# Editing a minibinder against a YiiD C-terminal domain protein

The target is a YiiD C-terminal domain-containing protein from Stutzerimonas urumqiensis: MTAELDFLQQTLHQDIPLTRAMGLTVTEWDGRRLCLELPLEPNINHQLSMFGGSLYSGAVLAGWGWLTLRLGAAELDDCHVVIQHAEVSYPRPADGTARALCEGPSDEQWSRFEQTLRRRGRARLALRTWVLNPANEEAVRFDGHFVVQRDDA

The starting design is a 90-residue minibinder: SGWKERVVVLYVKSDDKERVEKVADKIIDEVEEKSPEYIQFNADIENVSDDIVKVEIYYWDNPEQKEYVKEVVERLKEEFDEVVVEEVEN

Predicted starting complex, target first:
């Protein structure tokens, strides 16, 4: 577990206490790709598959977490991140532990976002995330539009 | 759907990038303040020559965003004497 994984895990559980009850964990970060895990048991519905709200939470938090880590790496950790718009679909059920993934935008999209954020104190970014079931099928397809604002902007 | 990124490009005749930047950011701030909270524009400003400043304004391709970005463009054209506008597909 790297320092970034520990930091994000603690941040999620402290700032979003519901993530503790969901059993949400941060499992992978390589500087580009983030993976979160959601166990089935605390997120199970009466049909023995994962509750759609937990799937959504995994999807949005993969994007939120990705931004949190990248802003930290860019020394822009004085920002807050909110989701303002999302488009979501649920192609397959999740019948076990789910993995929520974010790989971020292109380097060009990141550079333009970062320049705006540094100059104007706020910027926005579209992120795609996925949630995979144990068979590596897409339980969620997610397109999120995030707004980032520096704390004194 | 309407959440695809588009850009409008303005070429402003000016040798004062800092002034163009301050005016553009002020206009964007004012338009954003009167718009729904989810309307946010990324913008890049750079010299392309000694006397031409390029302003790129990024927006989501839907009717509401287009209305507000149009206001930003119109106000920039009112503030500067010579502006050429180019719509570019993303």
């Amino acid at each position: 577990m790297t320092a970034e994984l520990d930091f994000l895990q603690q941040t999620l559980h402290q700032d979003i206490p519901l993530t503790r009850a969901m059993g949400l964990t941060v499992t992978e970060w390589d500087g580009r790709r983030l993976c979160l895990e959601l166990p089935l048991e605390p997120n199970i519905n009466h049909q023995l598959s994962m509750f759609g709200g937990s799937l959504y939470s995994g999807a949005v938090l993969a994007g939120w977490g990705w931004l949190t880590l990248r802003l930290g790496a860019a020394e822009l950790d004085d920002c807050h991140v909110v989701i303002q718009h999302a488009e979501v679909s649920y192609p397959r059920p999740a019948d076990g532990t789910a993995r929520a993934l974010c790989e971020g935008p292109s380097d060009e999209q990141w550079s333009r976002f970062e320049q705006t954020l540094r100059r104007r104190g706020r910027a926005r970014l579209a992120l795609r995330t996925w949630v995979l079931n144990p068979a590596n099928e897409e339980a969620v397809r997610f397109d999120g539009h995030f707004v980032v604002q520096r704390d004194d902007a | 759907s309407g959440w695809k990124e588009r850009v409008v490009v303005l070429y402003v005749k000016s040798d004062d990038k800092e002034r163009v930047e301050k005016v553009a950011d002020k206009i964007i701030d004012e338009v954003e303040e009167k718009s729904p909270e989810y309307i946010q524009f990324n913008a890049d400003i750079e010299n392309v020559s000694d006397d031409i400043v390029k302003v790129e304004i990024y927006y989501w391709d839907n009717p509401e965003q287009k209305e507000y970005v149009k206001e930003v463009v119109e106000r920039l054209k009112e503030e500067f004497d010579e502006v050429v506008v180019e719509e570019v597909e993303n």

The site spans a target helix carrying R112, Q115, T116, R119 and R120, and neighboring strands carrying Q84, H85, R122, R124, H145 and V147. The binder meets this arginine-rich surface with its first helix, its strands and nearby loops.

All structures and effects on binding here are computed, not measured, and may be mistaken. Each design is compared with the reference, the best design so far, which is initially the starting sequence.

## E32→H

On the binder's first helix, E32 forms salt bridges with the target's R120 and R122. With histidine there, predicted affinity is about the same, and the reference stays.

H32 gives up both bridges and makes a backbone hydrogen bond to R122. These particular charge pairs seem dispensable, perhaps because other acidic binder residues lie nearby.

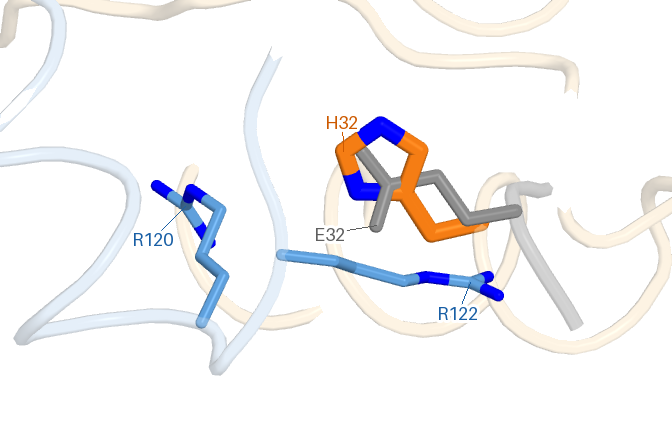
E32→H beside the target's R120 and R122, with the old side chain in gray, the new in orange and target residues in blue. These views use one predicted model apiece and draw its polar contacts as dashes; the discussion ignores those that don't recur across predictions.

## A43→Y

A43, in the binder's second strand, hydrogen-bonds through its backbone to the target's T116 and R119. Computed binding goes down sharply with tyrosine, and the swap is dropped.

The model cannot place this binder reliably. A plausible explanation is that a large ring does not fit where the backbone runs so close to the target helix.

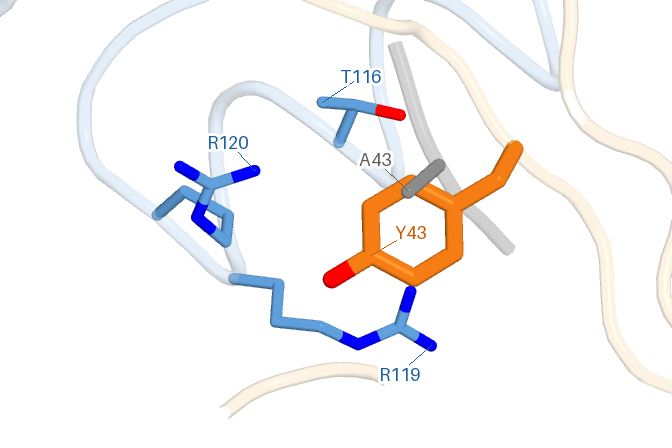
A43→Y with the target's T116, R119 and R120.

## W3→F

Near the binder's N-terminus, W3 rests against the target's H85 and H145 and hydrogen-bonds to both. Phenylalanine leaves the modelled interface about as good as before, so the reference keeps W3.

F3 loses the hydrogen bonds but touches both histidines, plus E87, D143 and G144. Aromatic packing may be enough here.

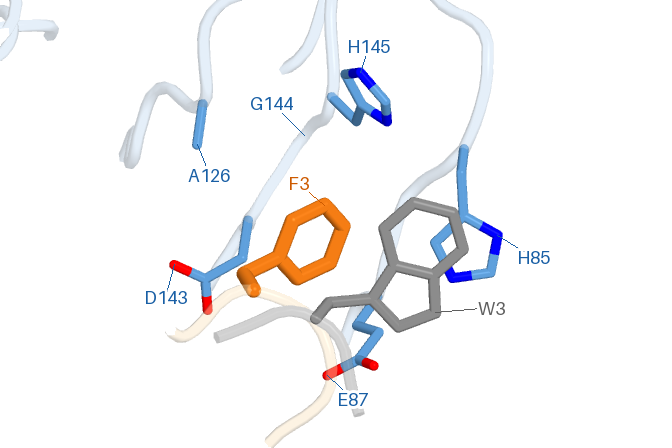
W3→F among the target's H85, E87, A126, D143, G144 and H145.

## D25→A, I28→S and D44→G

The binder's D25 forms salt bridges with the target's R119 and R120, I28 leans on R120, and D44 touches R112. With all three swapped, the design is expected to be a weaker binder and is set aside.

No dependable pose emerges. Trimming these side chains probably removes both charge pairing and packing, but their individual effects cannot be separated.

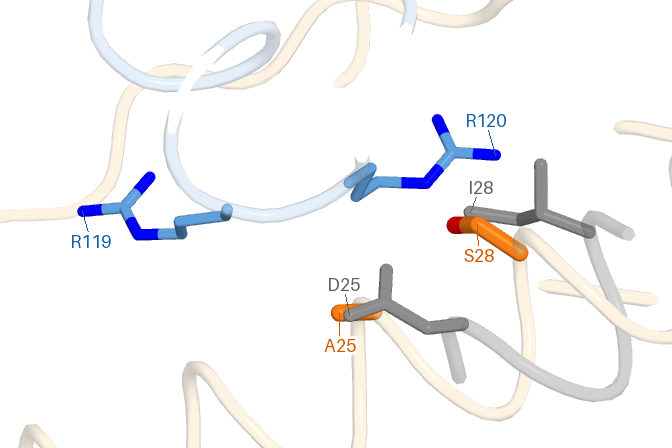
D25→A and I28→S with the target's R119 and R120.

## E37→V

E37 lies in a binder loop and has no persistent contact with the target. Predicted affinity hardly moves with valine, and the reference is unchanged.

V37 only grazes the target's Q84, which likely offers too little to matter.

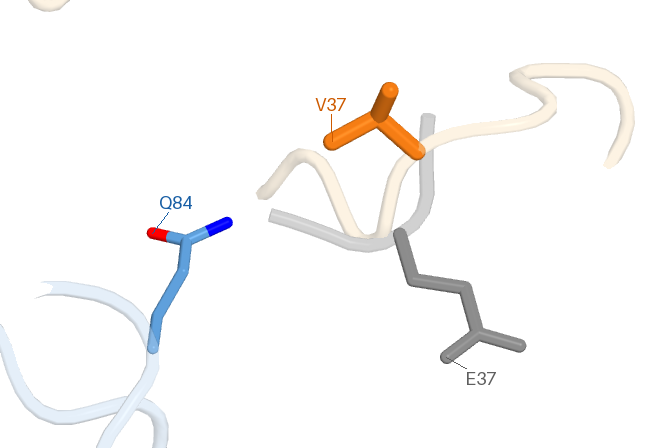
E37→V near the target's Q84.

## N42→H

In the binder's second strand, N42 sits against the target's T116 and R124 and hydrogen-bonds to the R124 backbone. The modelled interface deteriorates with histidine, so asparagine stays.

H42 preserves these contacts and reaches F113, but the binder's D25 loses its salt bridge to R120, and A43 its hydrogen bond to T116. The ring may be nudging neighboring residues out of position.

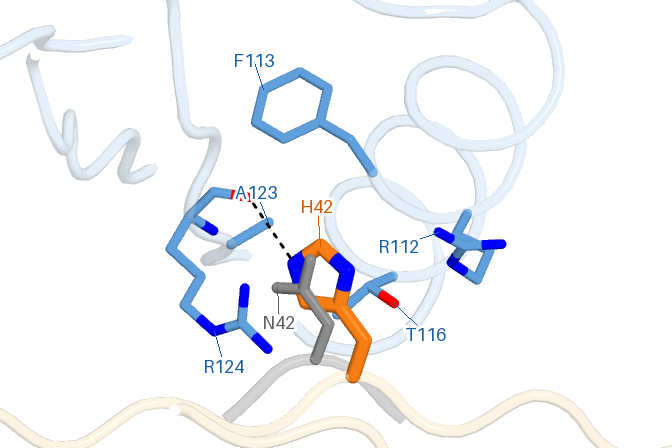
N42→H with the target's R112, F113, T116, A123 and R124.

## I28→L

From the binder's first helix, I28 presses against the target's R120. Predicted affinity increases with leucine, and this design becomes the reference.

L28 touches the same arginine, while the binder's Q40 gains a hydrogen bond to the backbone of the target's A123. Leucine branches farther from the backbone and suits helices better than isoleucine, so it may settle more comfortably against the arginine's hydrocarbon stem.

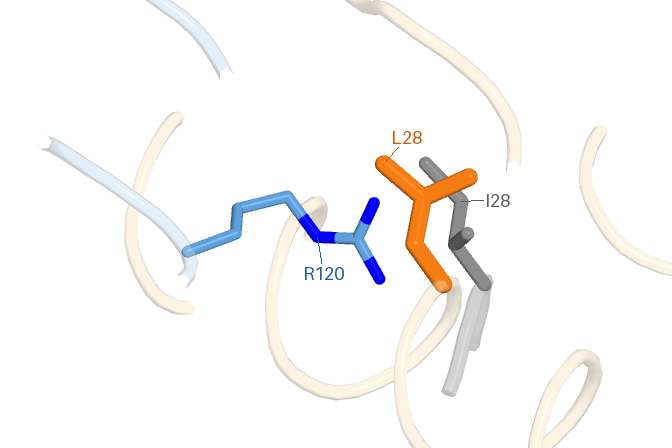
I28→L next to the target's R120.

## E37→W

In the current reference, the binder's E37 makes a backbone hydrogen bond to the target's Q84. Tryptophan makes computed binding go down and is not kept.

W37 retains that bond, and the binder's D44 even gains a salt bridge to R112. The contacts do not explain the decline.

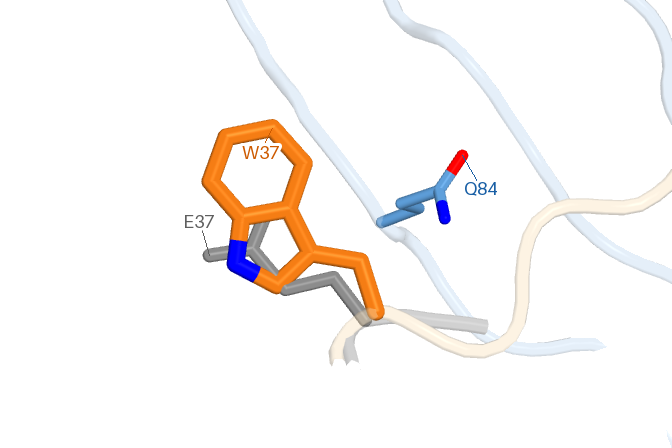
E37→W near the target's Q84.

## D44→L

D44, on the binder's second strand, now only brushes the target's R112 and Q115. With leucine, the modelled interface improves, and the swap joins L28 in the reference.

L44 lies firmly against both residues. Arginine and glutamine have nonpolar stretches below their polar tips, and covering these probably pays more than a loosely placed negative charge.

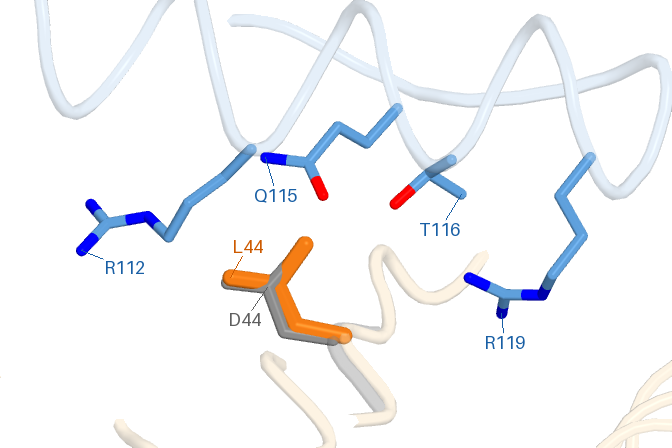
D44→L with the target's R112, Q115, T116 and R119.

## P63→E

P63, in the binder's second helix, makes no lasting target contact. Computed binding holds roughly level with glutamate, and the reference stands.

E63 does not engage the target either, so its charge presumably finds no partner there.

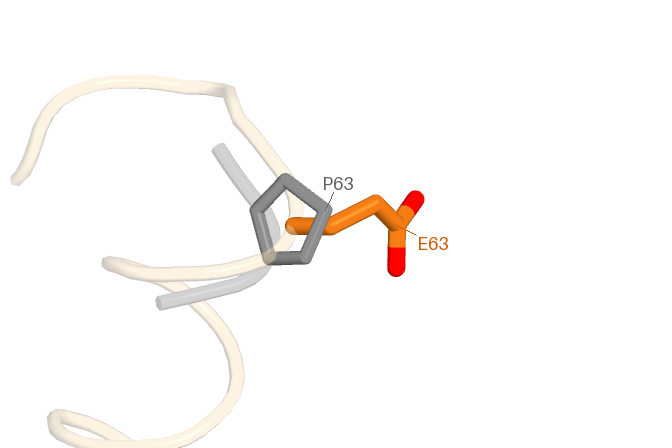
P63→E, with no target residue close enough to draw.

## A43→L

The binder's A43 still makes its backbone hydrogen bonds to the target's T116 and R119. Predicted affinity decreases with leucine, so alanine remains.

L43 touches R120 and keeps the T116 bond, but loses the one to R119. The binder's D25 and I45 also lose their packing against R119, and F41 its backbone bond to R120. Together with the tyrosine result, this suggests that bulk here pries the binder away from the target helix.

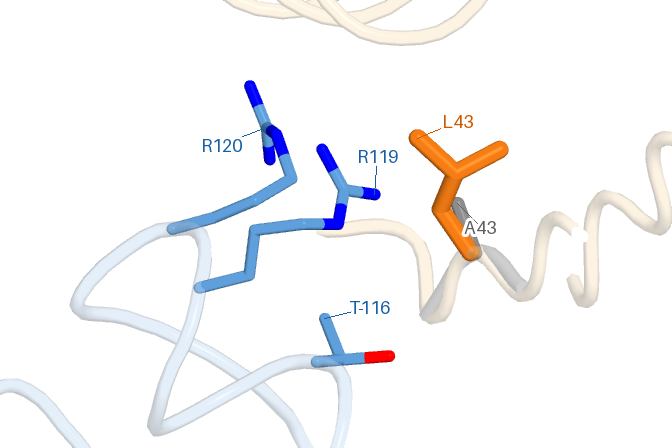
A43→L with the target's T116, R119 and R120.

## E67→K, E78→K and E89→V

E67 and E78 belong to the binder's second helix and E89 to its tail, and none holds a target contact. The triple swap is expected to bind about as well as the reference and is not adopted.

The new residues also stay clear of the target, which probably explains why such a shift in charge matters so little.

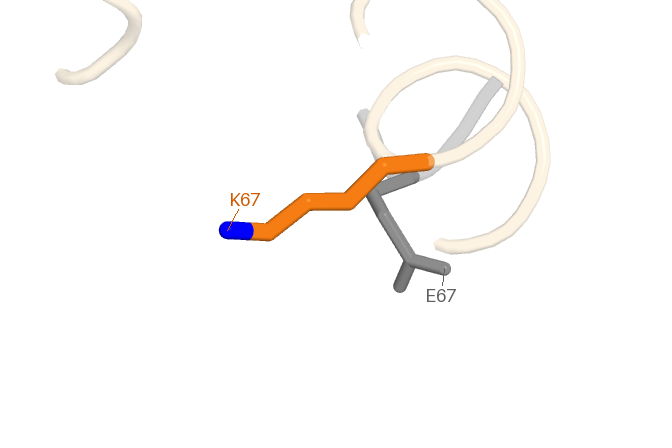
E67→K, with no target residue within drawing range.

## E21→H, D25→F and I45→V

The binder's E21, D25 and I45 all touch the target's R119, and D25 forms salt bridges with both R119 and R120. After these swaps the modelled interface deteriorates badly, and none is carried forward.

The binder's placement becomes uncertain. Replacing two acids with rings beside these arginines is a likely cause, though no single swap can be blamed.

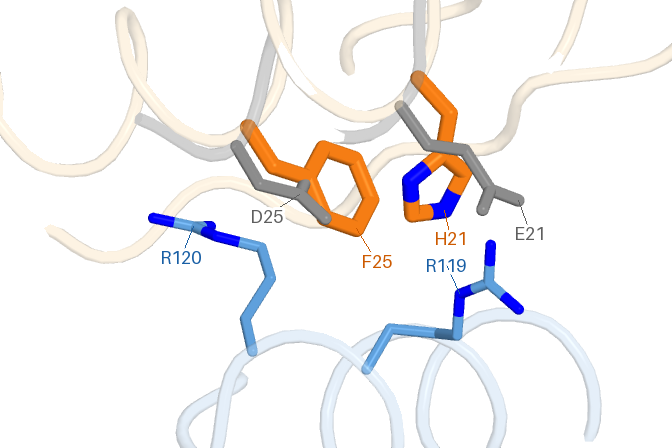
D25→F and E21→H with the target's R119 and R120.

## Q40→I, I57→V and Y68→R

The binder's loop residue Q40 touches the target's V147, while I57 in the third strand and Y68 in the second helix have no regular target contact. Computed binding goes up, and all three swaps enter the reference.

I40 nestles against R122, A123, R124 and V147, and the binder's Y38 gains a hydrogen bond to Q149. V57 and R68 remain off the interface. Broader nonpolar packing at position 40 is an appealing explanation, but that swap is never tested alone.

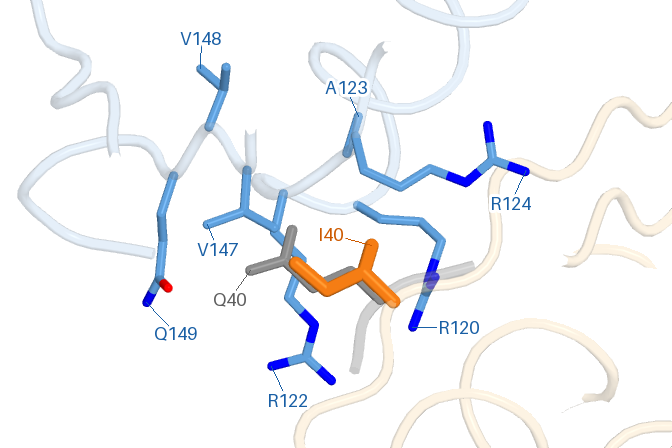
Q40→I with the target's R120, R122, A123, R124, V147, V148 and Q149.

## L28→F, D29→E and N42→F

The binder's L28 rests on the target's R120, D29 forms salt bridges with R120 and R122, and N42 touches T116 and hydrogen-bonds to the R124 backbone. This combination is expected to be a much weaker binder, and the reference is retained.

F28 still meets R120, but E29 loses both bridges. F42 spreads over R112, F113, T116 and R124 without the hydrogen bond, and the binder's A43 and Y58 lose bonds to T116 and R112. Crowding at position 42 would fit the histidine result, although all three swaps may contribute.

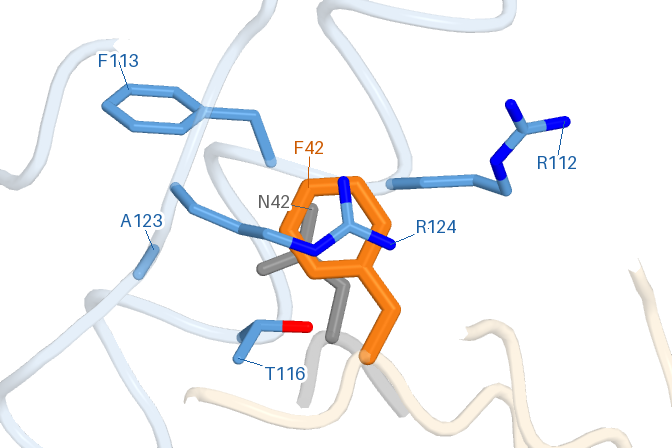
N42→F with the target's R112, F113, T116, A123 and R124.

## The final design

The best design carries I28→L, Q40→I, D44→L, I57→V and Y68→R. Its interface is modelled with confidence, and its predicted affinity is far above the starting design's.

Its sequence is: SGWKERVVVLYVKSDDKERVEKVADKILDEVEEKSPEYIIFNALIENVSDDIVKVEVYYWDNPEQKERVKEVVERLKEEFDEVVVEEVEN

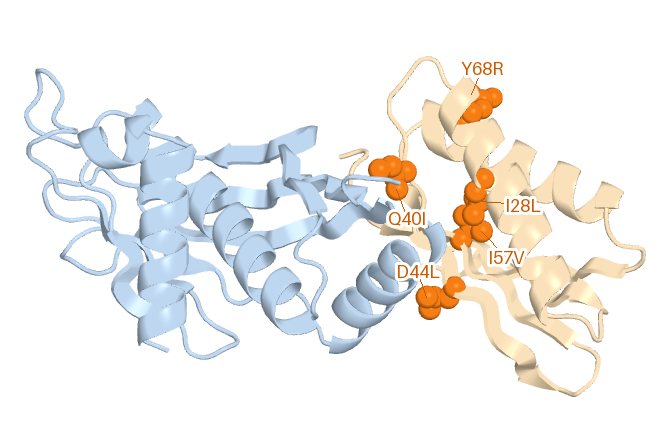
The final complex, with the target in pale blue, the binder in pale orange and side chains that differ from the start as orange spheres.

## What this target wants from a binder

The predictions favor treating the target's arginines as both charges and packing surfaces. They favor leucine at binder position 28 against R120 and at 44 against R112 and Q115. Isoleucine at 40, beside R122 to R124 and V147, also looks useful, though the evidence comes from a combined swap.

The modelled interface keeps acidic D25 and D29 facing R119, R120 and R122, while the charge at 32 appears optional. Aromatics complete the surface: tryptophan or phenylalanine at 3 against H85 and H145, and the untested Y38, Y58 and W60 against V147, R112 and R124.

At the center, the predictions favor a compact, hydrogen-bonding asparagine at 42 and a small alanine at 43. They argue against rings at 42, bulk at 43, tryptophan at 37, and combined swaps that strip the acids facing R119 and R120.